The target is DNA mismatch repair protein MutT.

Target sequence: MSLSSELRPRVGCGAFIQRRDGRLLLVLRGRAPEQGHWGLPGGKVDWMETVEATVVREVLEETGLQVHPQRVLCVVSHFEPDMDPPHHWVAPVYVARIEGSEQAQLREPHVLHDIGWFALDALPTPLTRSASQAVHQLQAERGAAG

Starting minibinder sequence: MLSKEELQEEVDKILDSMNEALRAFYRPFFKLMAAVVEEDPELEEIVDEAEDEFKPLVKIINKARDKLQKYLQDIVDNYEDDEDEEEE

Folding the sequences together gives this model.
């Protein structure tokens, strides 16, 4: 088992986007990792791009929504130990507010096979780790805030 | 007749319907292709080629949808209503 000097955590992002009715936007992953899981819109942070800019760009590309990142909800660490080489992801998840139309589109069907708005008490299964962690984080915040 | 808000609602219904139709068009194909690769990873290259034949089509549809959505929103934004008449 060899760790090369090229092994570095990869940086991604996720967007936690709620419509005015409180439903959460989720996308069905069509490719590894976590193929077949419902996850948050997002993607890989490009060279010299901020995480906030990545959120805006990826959400627009994947769903057609314009959003404004408001705050970090949580940071997800995700490991893929069975890959060769193994992978390590770090992905801040932003709460993001929709600016304008709430019309979400399935714009990249070859990598994201479905899209939908889901009530937080009726989420689809299975969820990605990042989506599950983000939902739990939000619910803990709302319970603590009272 | 229609308020600006009601016009916006009708435009939103059209866009929702189109998005649902496009999902119904795309979903079965891409879900099947993903399932095929999961069952037999040796088919991944052929599946990628099949999916690549759809990419230009998806790009054309997305561009046309974006343009139509912009025109429909321009119609709503320029819609004459009672508020403009009251200012005169």
């Amino acid at each position: 088992m060899s760790l090369s000097s090229e092994l570095r955590p990869r940086v991604g992002c996720g967007a936690f986007i709620q419509r005015r009715d409180g439903r959460l936007l989720l996308v069905l992953r069509g490719r590894a990792p976590e193929q077949g899981h419902w996850g948050l819109p997002g993607g890989k942070v490009d060279w010299m791009e901020t995480v906030e800019a990545t959120v805006v760009r990826e959400v627009l590309e994947e769903t057609g929504l314009q959003v404004h990142p408001q705050r970090v909800l949580c940071v997800v660490s995700h490991f893929e130990p069975d890959m060769d080489p193994p992978h390590h992801w770090v992905a801040p998840v932003y709460v993001a507010r929709i600016e304008g139309s709430e019309q979400a589109q399935l714009r990249e069907p070859h990598v994201l096979h479905d899209i939908g708005w889901f009530a937080l008490d009726a989420l689809p299964t299975p969820l990605t780790r990042s989506a599950s962690q983000a939902v739990h984080q939000l619910q803990a915040e709302r319970g603590a805030a009272g | 007749m229609l308020s600006k808000e009601e016009l916006q609602e009708e435009v939103d219904k059209i866009l929702d319907s189109m998005n649902e139709a496009l999902r119904a068009f795309y979903r079965p194909f891409f879900k099947l292709m993903a399932a095929v690769v999961e069952e037999d990873p040796e088919l991944e290259e052929i599946v990628d080629e099949a999916e690549d034949e759809f990419k230009p089509l998806v790009k054309i549809i997305n561009k046309a949808r974006d343009k139509l959505q912009k025109y429909l929103q321009d119609i709503v934004d320029n819609y004459e209503d009672d508020e403009d008449e009251e200012e005169e």

All structures and changes in binding described here are computed predictions, not laboratory observations.

## Mutant 1: F30S and V58I

The binder's Phe30, on helix 1, rests against the target's Pro109, His110 and His113, while Val58, on helix 2, touches the same proline. With F30S and V58I, the interaction is predicted to be less favoured, so the starting design remains the incumbent, the best so far.

Ser30 hydrogen-bonds to His113 but leaves Pro109 and His110, both of which Ile58 touches. Losing the broad aromatic ring may cost more than these contacts repay, though the replacements are not tested separately.

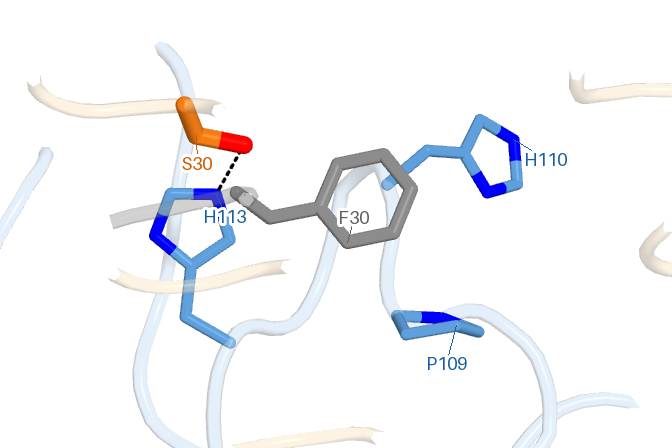
F30S, with the old side chain in gray, the new one in orange, and the target's Pro109, His110 and His113 in blue. These views use one predicted model apiece and draw its polar contacts as dashes; the text counts only contacts that most of the models share.

## Mutant 2: N19F

Asn19, on binder helix 1, hydrogen-bonds to the backbone of the target's Ala104. Owing to N19F, the modelled complex strengthens, and this mutant becomes the incumbent.

Phe19 gives up that bond and lies against the target's Gln105 and Ile115. Covering this surface with a nonpolar ring probably outweighs the hydrogen bonds lost here and nearby.

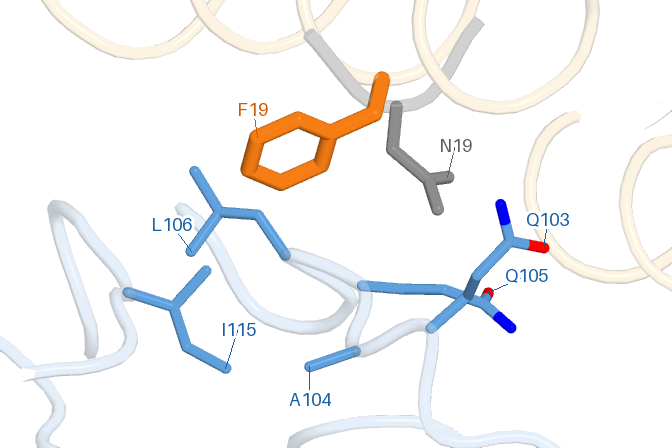
N19F beside the target's Ala104, Gln105 and Ile115.

## Mutant 3: D16E and M33Y

On binder helix 1, Asp16 hydrogen-bonds to the target's Gln103, while Met33 has no lasting partner on the target. Applied together, D16E and M33Y yield a far looser predicted binder, and neither is kept.

No reliable bound arrangement emerges, so contacts cannot show whether the longer acid or the bulky ring is responsible.

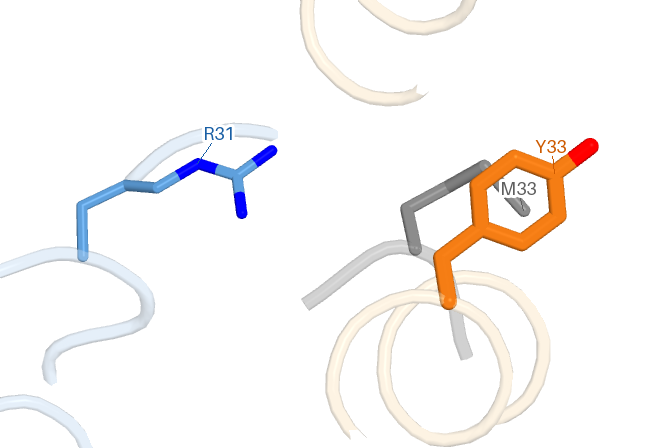
M33Y laid onto the earlier design's pose, near the target's Arg31.

## Mutant 4: D16S and M33Y

Here the binder's Asp16, partner of the target's Gln103, shrinks to serine, and Met33 again becomes tyrosine. If both are engineered in, the target is expected to find the binder a much looser partner. The incumbent stays.

The binder's placement is again uncertain. The shared M33Y is a natural suspect, but both mutants also remove Asp16.

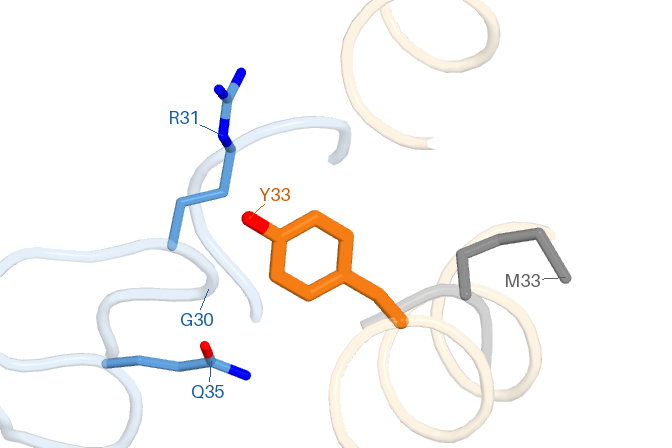
M33Y with the target's Gly30, Arg31 and Gln35.

## Mutant 5: F30Y

F30Y adds a hydroxyl to the binder ring that meets the target's Pro109, His110 and His113. Carrying it, the binder is predicted to bind far less readily, so Phe30 stays.

The binder shifts, with Tyr30 against the target's Arg31 and hydrogen-bonded to the backbone of its Ala32. Elsewhere, binder Asp16 loses its bond to target Gln103. The original site may have no room or partner for a hydroxyl, which is costly to bury unpaired.

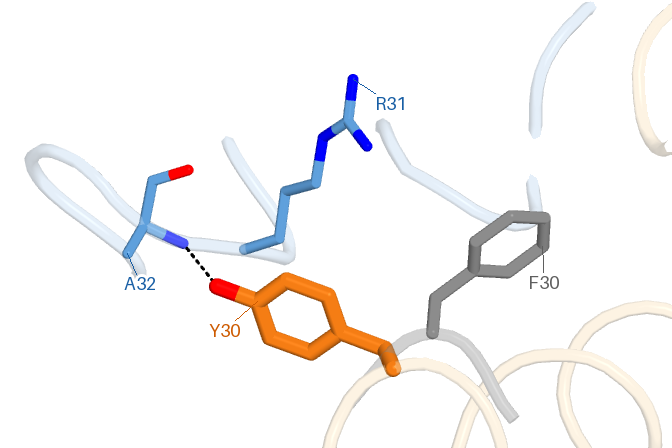
F30Y near the target's Arg31 and Ala32, with the old binder laid onto the new pose.

## Mutant 6: R23K and R65N

Arg23, on binder helix 1, forms a salt bridge with the target's Asp114, and Arg65, on helix 2, leans on the target's Gln105. With R23K and R65N, predicted affinity goes up. The new incumbent carries both alongside N19F.

Lys23 keeps the salt bridge, touches the target's Leu106 and hydrogen-bonds to the backbone of its Ile115, while Asn65 only grazes Gln105. The slimmer lysine may fit better, and removing Arg65 may ease repulsion from the target's Arg107. Either could account for the gain.

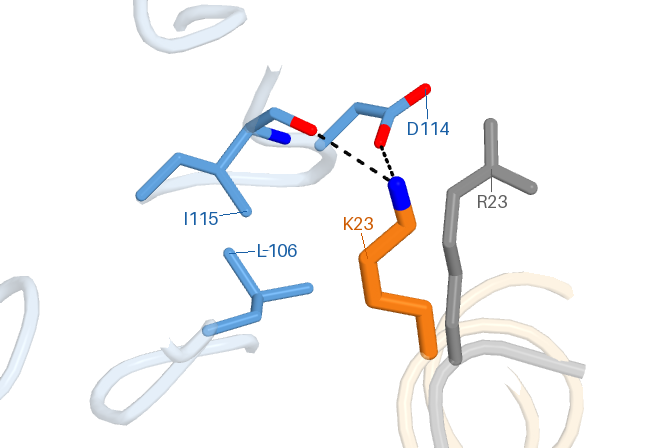
R23K among the target's Leu106, Asp114 and Ile115.

## Mutant 7: Y26I and R27K

On binder helix 1, Tyr26 covers the target's Pro109 and Arg27 forms a salt bridge with the target's Asp114. Under Y26I and R27K, the computed interaction is strongly disfavoured, and both are dropped.

The new contacts cannot be assigned with confidence. Aromatic rings sit well against proline, and arginine offers a carboxylate a broader bonding edge than lysine does, so either loss could matter.

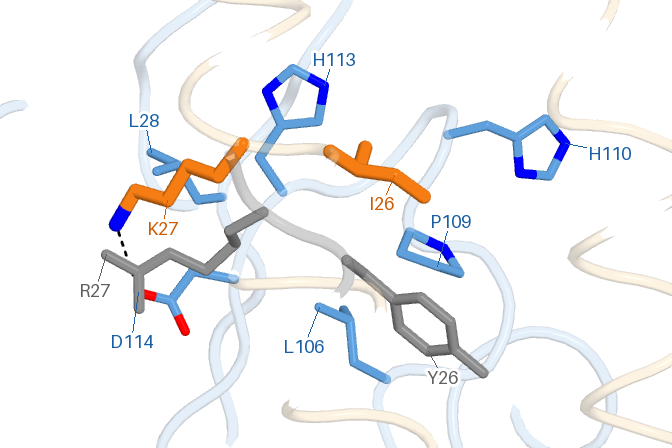
Y26I and R27K with target residues including Pro109, His113 and Asp114.

## Mutant 8: K70A

Lys70, on binder helix 2, makes no persistent contact with the target. After K70A, the modelled complex holds about as before, and the incumbent is retained.

Ala70 also stays clear of the target, which probably explains why the lost charge matters so little.

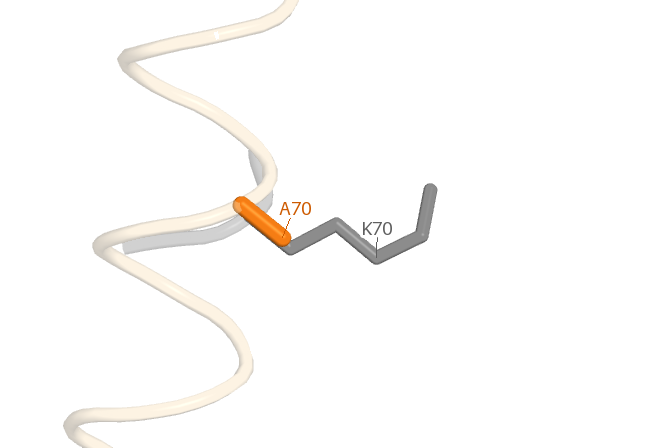
K70A, with no target residue close enough to draw.

## Mutant 9: K70A and E86D

K70A now comes with E86D, in the loop at the binder's tail. Neither original residue engages the target consistently. Predicted affinity is essentially flat, and neither replacement is kept.

Both new side chains likewise remain outside the interface.

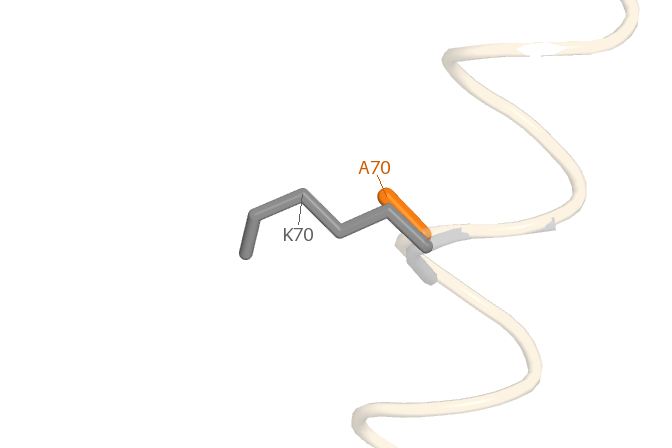
K70A in the double mutant, with no target residue in drawing range.

## Mutant 10: F19I and K31Q

On the incumbent's helix 1, Phe19 touches the target's Gln103 and Gln105, and Lys31 lies along the target's His113. F19I and K31Q yield a binder predicted to be roughly equivalent to the incumbent, which stays.

Ile19 and Gln31 keep those same partners. This suggests that position 19 needs nonpolar bulk more than an aromatic ring.

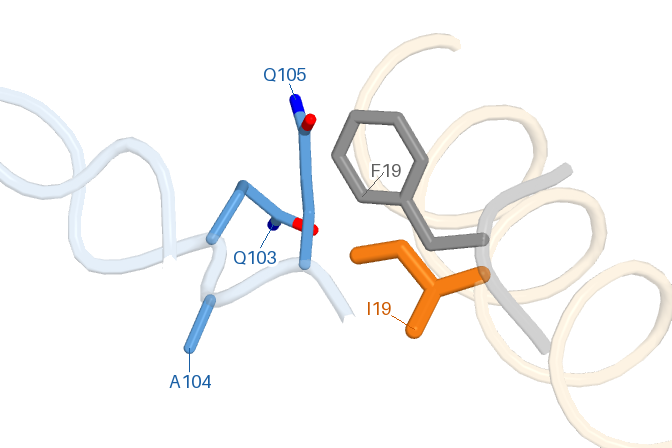
F19I beside the target's Gln103, Ala104 and Gln105.

## Mutant 11: K31Q and D66I

The binder's Lys31 touches the target's His113, while Asp66, on helix 2, forms a salt bridge with the target's Arg107. If K31Q and D66I are built in, the target is expected to find a far looser partner, so both are set aside.

Gln31 still meets His113, but Ile66 trades the salt bridge for contact with target Gln105, and helix 1 loses contacts with target Gln103. The missing charge pair is the likelier cause, since K31Q appears tolerated in mutant 10, although D66I is not tested alone.

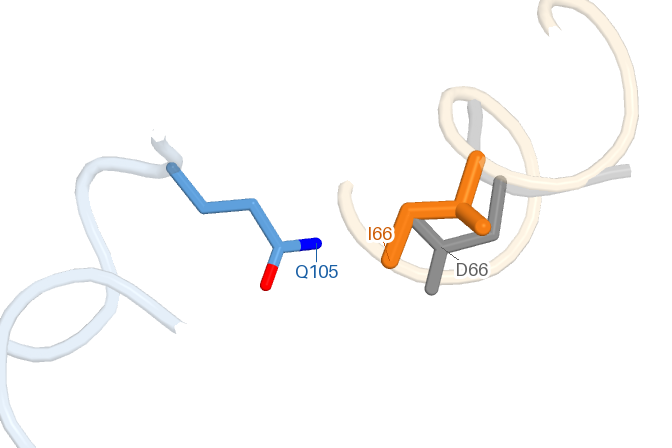
D66I near the target's Gln105, with the old binder laid onto the new pose.

## Mutant 12: D12N

Asp12, on binder helix 1, sits against the target's Gln103. With D12N, the binder is predicted to bind much as before, leaving the incumbent in place.

Asn12 only brushes Gln103, so neither the charge nor this contact seems to contribute much.

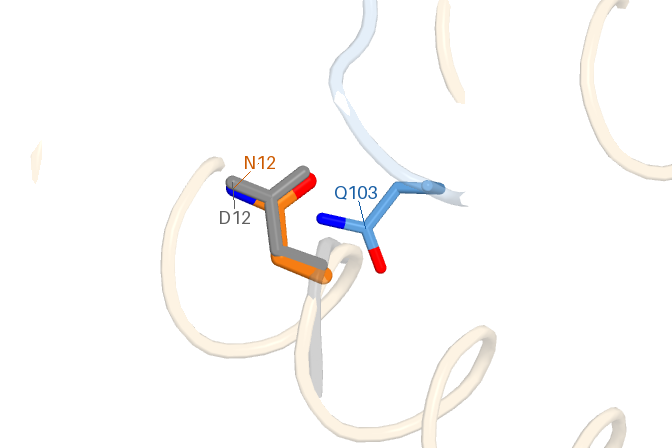
D12N next to the target's Gln103.

## Mutant 13: L15H and F30Y

On binder helix 1, Leu15 contacts the target's Gln103, and Phe30 the target's Pro109 and His110. Under L15H and F30Y, the interaction is predicted to be heavily disfavoured, and the incumbent stands.

There is no dependable bound structure to inspect. F30Y could be enough, given mutant 5, so the effect of L15H remains unknown.

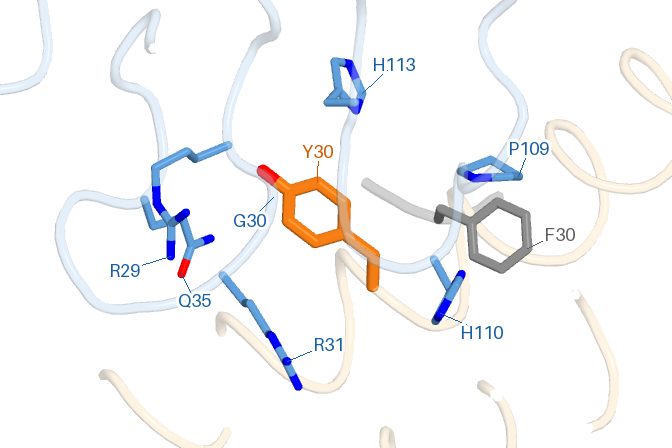
F30Y with target residues including Arg31, Pro109, His110 and His113.

## Mutant 14: S3T

Ser3 lies in the binder's opening loop, without a regular target contact. Following S3T, the computed complex is about as stable as before, and the replacement is not adopted.

Thr3 also stays off the target, so its extra methyl group presumably has nothing to add.

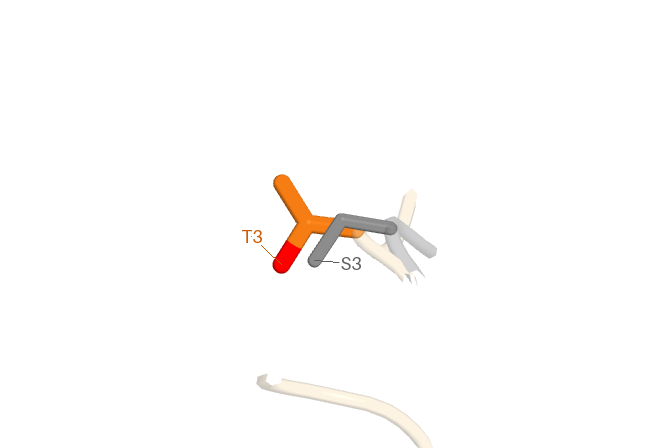
S3T, with no target residue near enough to show.

## Mutant 15: F19H

F19H puts a more polar ring where the binder's Phe19 meets the target's Gln103 and Gln105. Predicted affinity goes down, so phenylalanine stays.

His19 keeps Gln105 and hydrogen-bonds to the backbone of target Leu106, but loses Gln103. As with the original asparagine, a backbone hydrogen bond seems a poor substitute for nonpolar coverage.

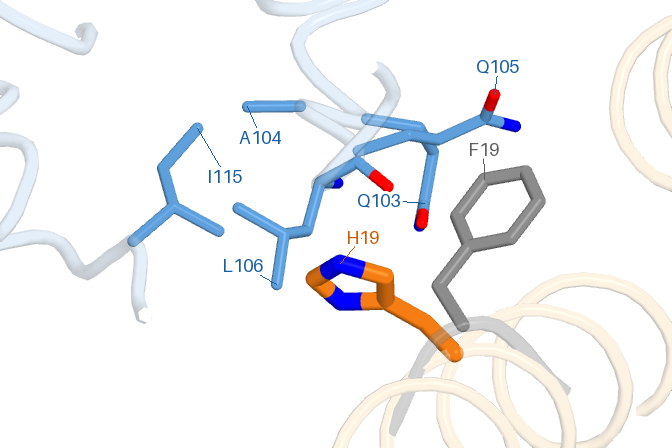
F19H among the target's Gln103, Gln105 and Leu106.

## Mutant 16: K31Q and D66A

The binder's Lys31, beside target His113, again becomes glutamine, while its Asp66, paired with target Arg107, becomes alanine. Together these yield a much looser binder in the prediction, and neither is carried forward.

Gln31 retains His113, Ala66 scarcely reaches target Gln105, and helix 1 again sheds contacts with target Gln103. Small alanine fares like bulky isoleucine, which points to the lost salt bridge more than to crowding, though K31Q accompanies both.

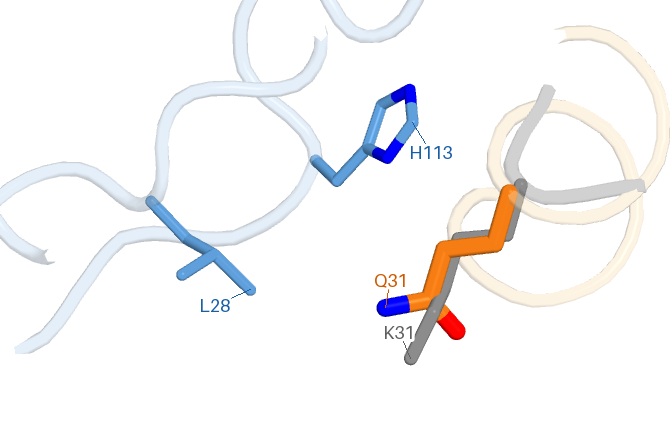
K31Q with the target's Leu28 and His113.

## Mutant 17: E51Q

Glu51, on binder helix 2, forms a salt bridge with the target's Arg31. If E51Q is introduced, the target is predicted to find the binder a looser partner, so Glu51 is kept.

Gln51 loses the bridge and just skims target His110. Because glutamine is nearly the same size as glutamate, the charge is probably what counts.

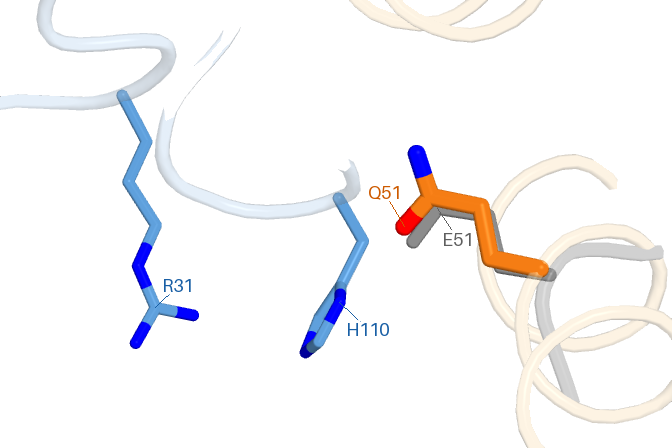
E51Q near the target's Arg31 and His110.

## Mutant 18: R27H and A34R

On binder helix 1, Arg27 pairs with the target's Asp114, and Ala34 lightly touches the target's Gly30, Gln35 and His113. Bearing R27H and A34R, the binder is expected to bind far less readily, and the incumbent remains.

The mutant cannot be placed reliably, so any explanation is tentative. Histidine is shorter than arginine and mostly neutral, while Arg34 may crowd the target or be repelled by the target's Arg31.

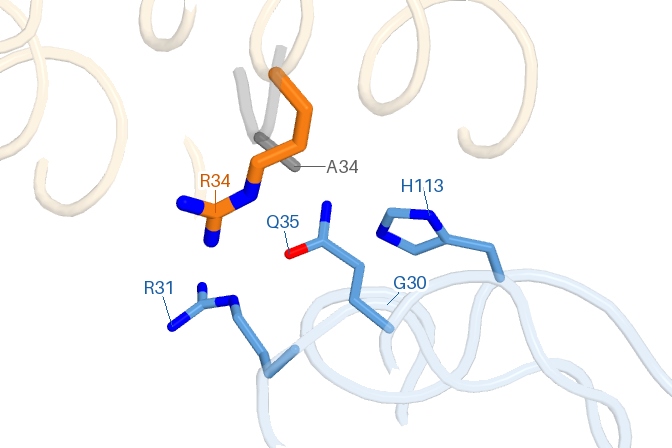
A34R laid onto the earlier design's pose, with the target's Gly30, Arg31, Gln35 and His113.

## What MutT wants from a binder

The best design overall carries N19F, R23K and R65N. It is predicted to bind far better than the starting design, with a confidently modelled interface.

Final sequence: MLSKEELQEEVDKILDSMFEALKAFYRPFFKLMAAVVEEDPELEEIVDEAEDEFKPLVKIINKANDKLQKYLQDIVDNYEDDEDEEEE

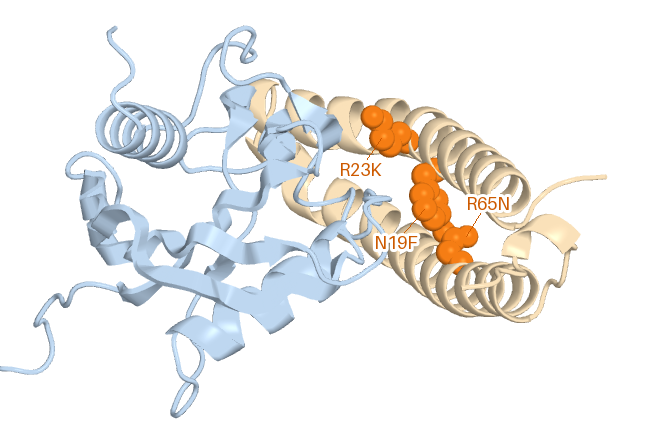
The final complex, with the target in pale blue, the binder in pale orange, and side chains that differ from the start as orange spheres.

The predictions favour nonpolar side chains along the target's loop from Gln103 to His110. Binder position 19 suits phenylalanine, and apparently isoleucine, better than asparagine or histidine. Position 30 does best with phenylalanine against the target's Pro109 and His110, where even tyrosine brings a large predicted loss.

They also favour complementary charges: binder Glu51 facing target Arg31, binder Asp66 facing target Arg107, and binder Lys23 and Arg27 facing target Asp114. Of these, only Glu51 is tested alone, and Lys23 shares its predicted gain with Asn65.

On the weaker evidence of paired replacements, the predictions support keeping the binder's Asp16 and Tyr26 and avoiding tyrosine at 33 or arginine at 34. The replacements tried at binder positions 3, 12, 70 and 86 make little difference. The clearest things to avoid are polar groups at 19 and 30 and the removal of acids that face the target's arginines.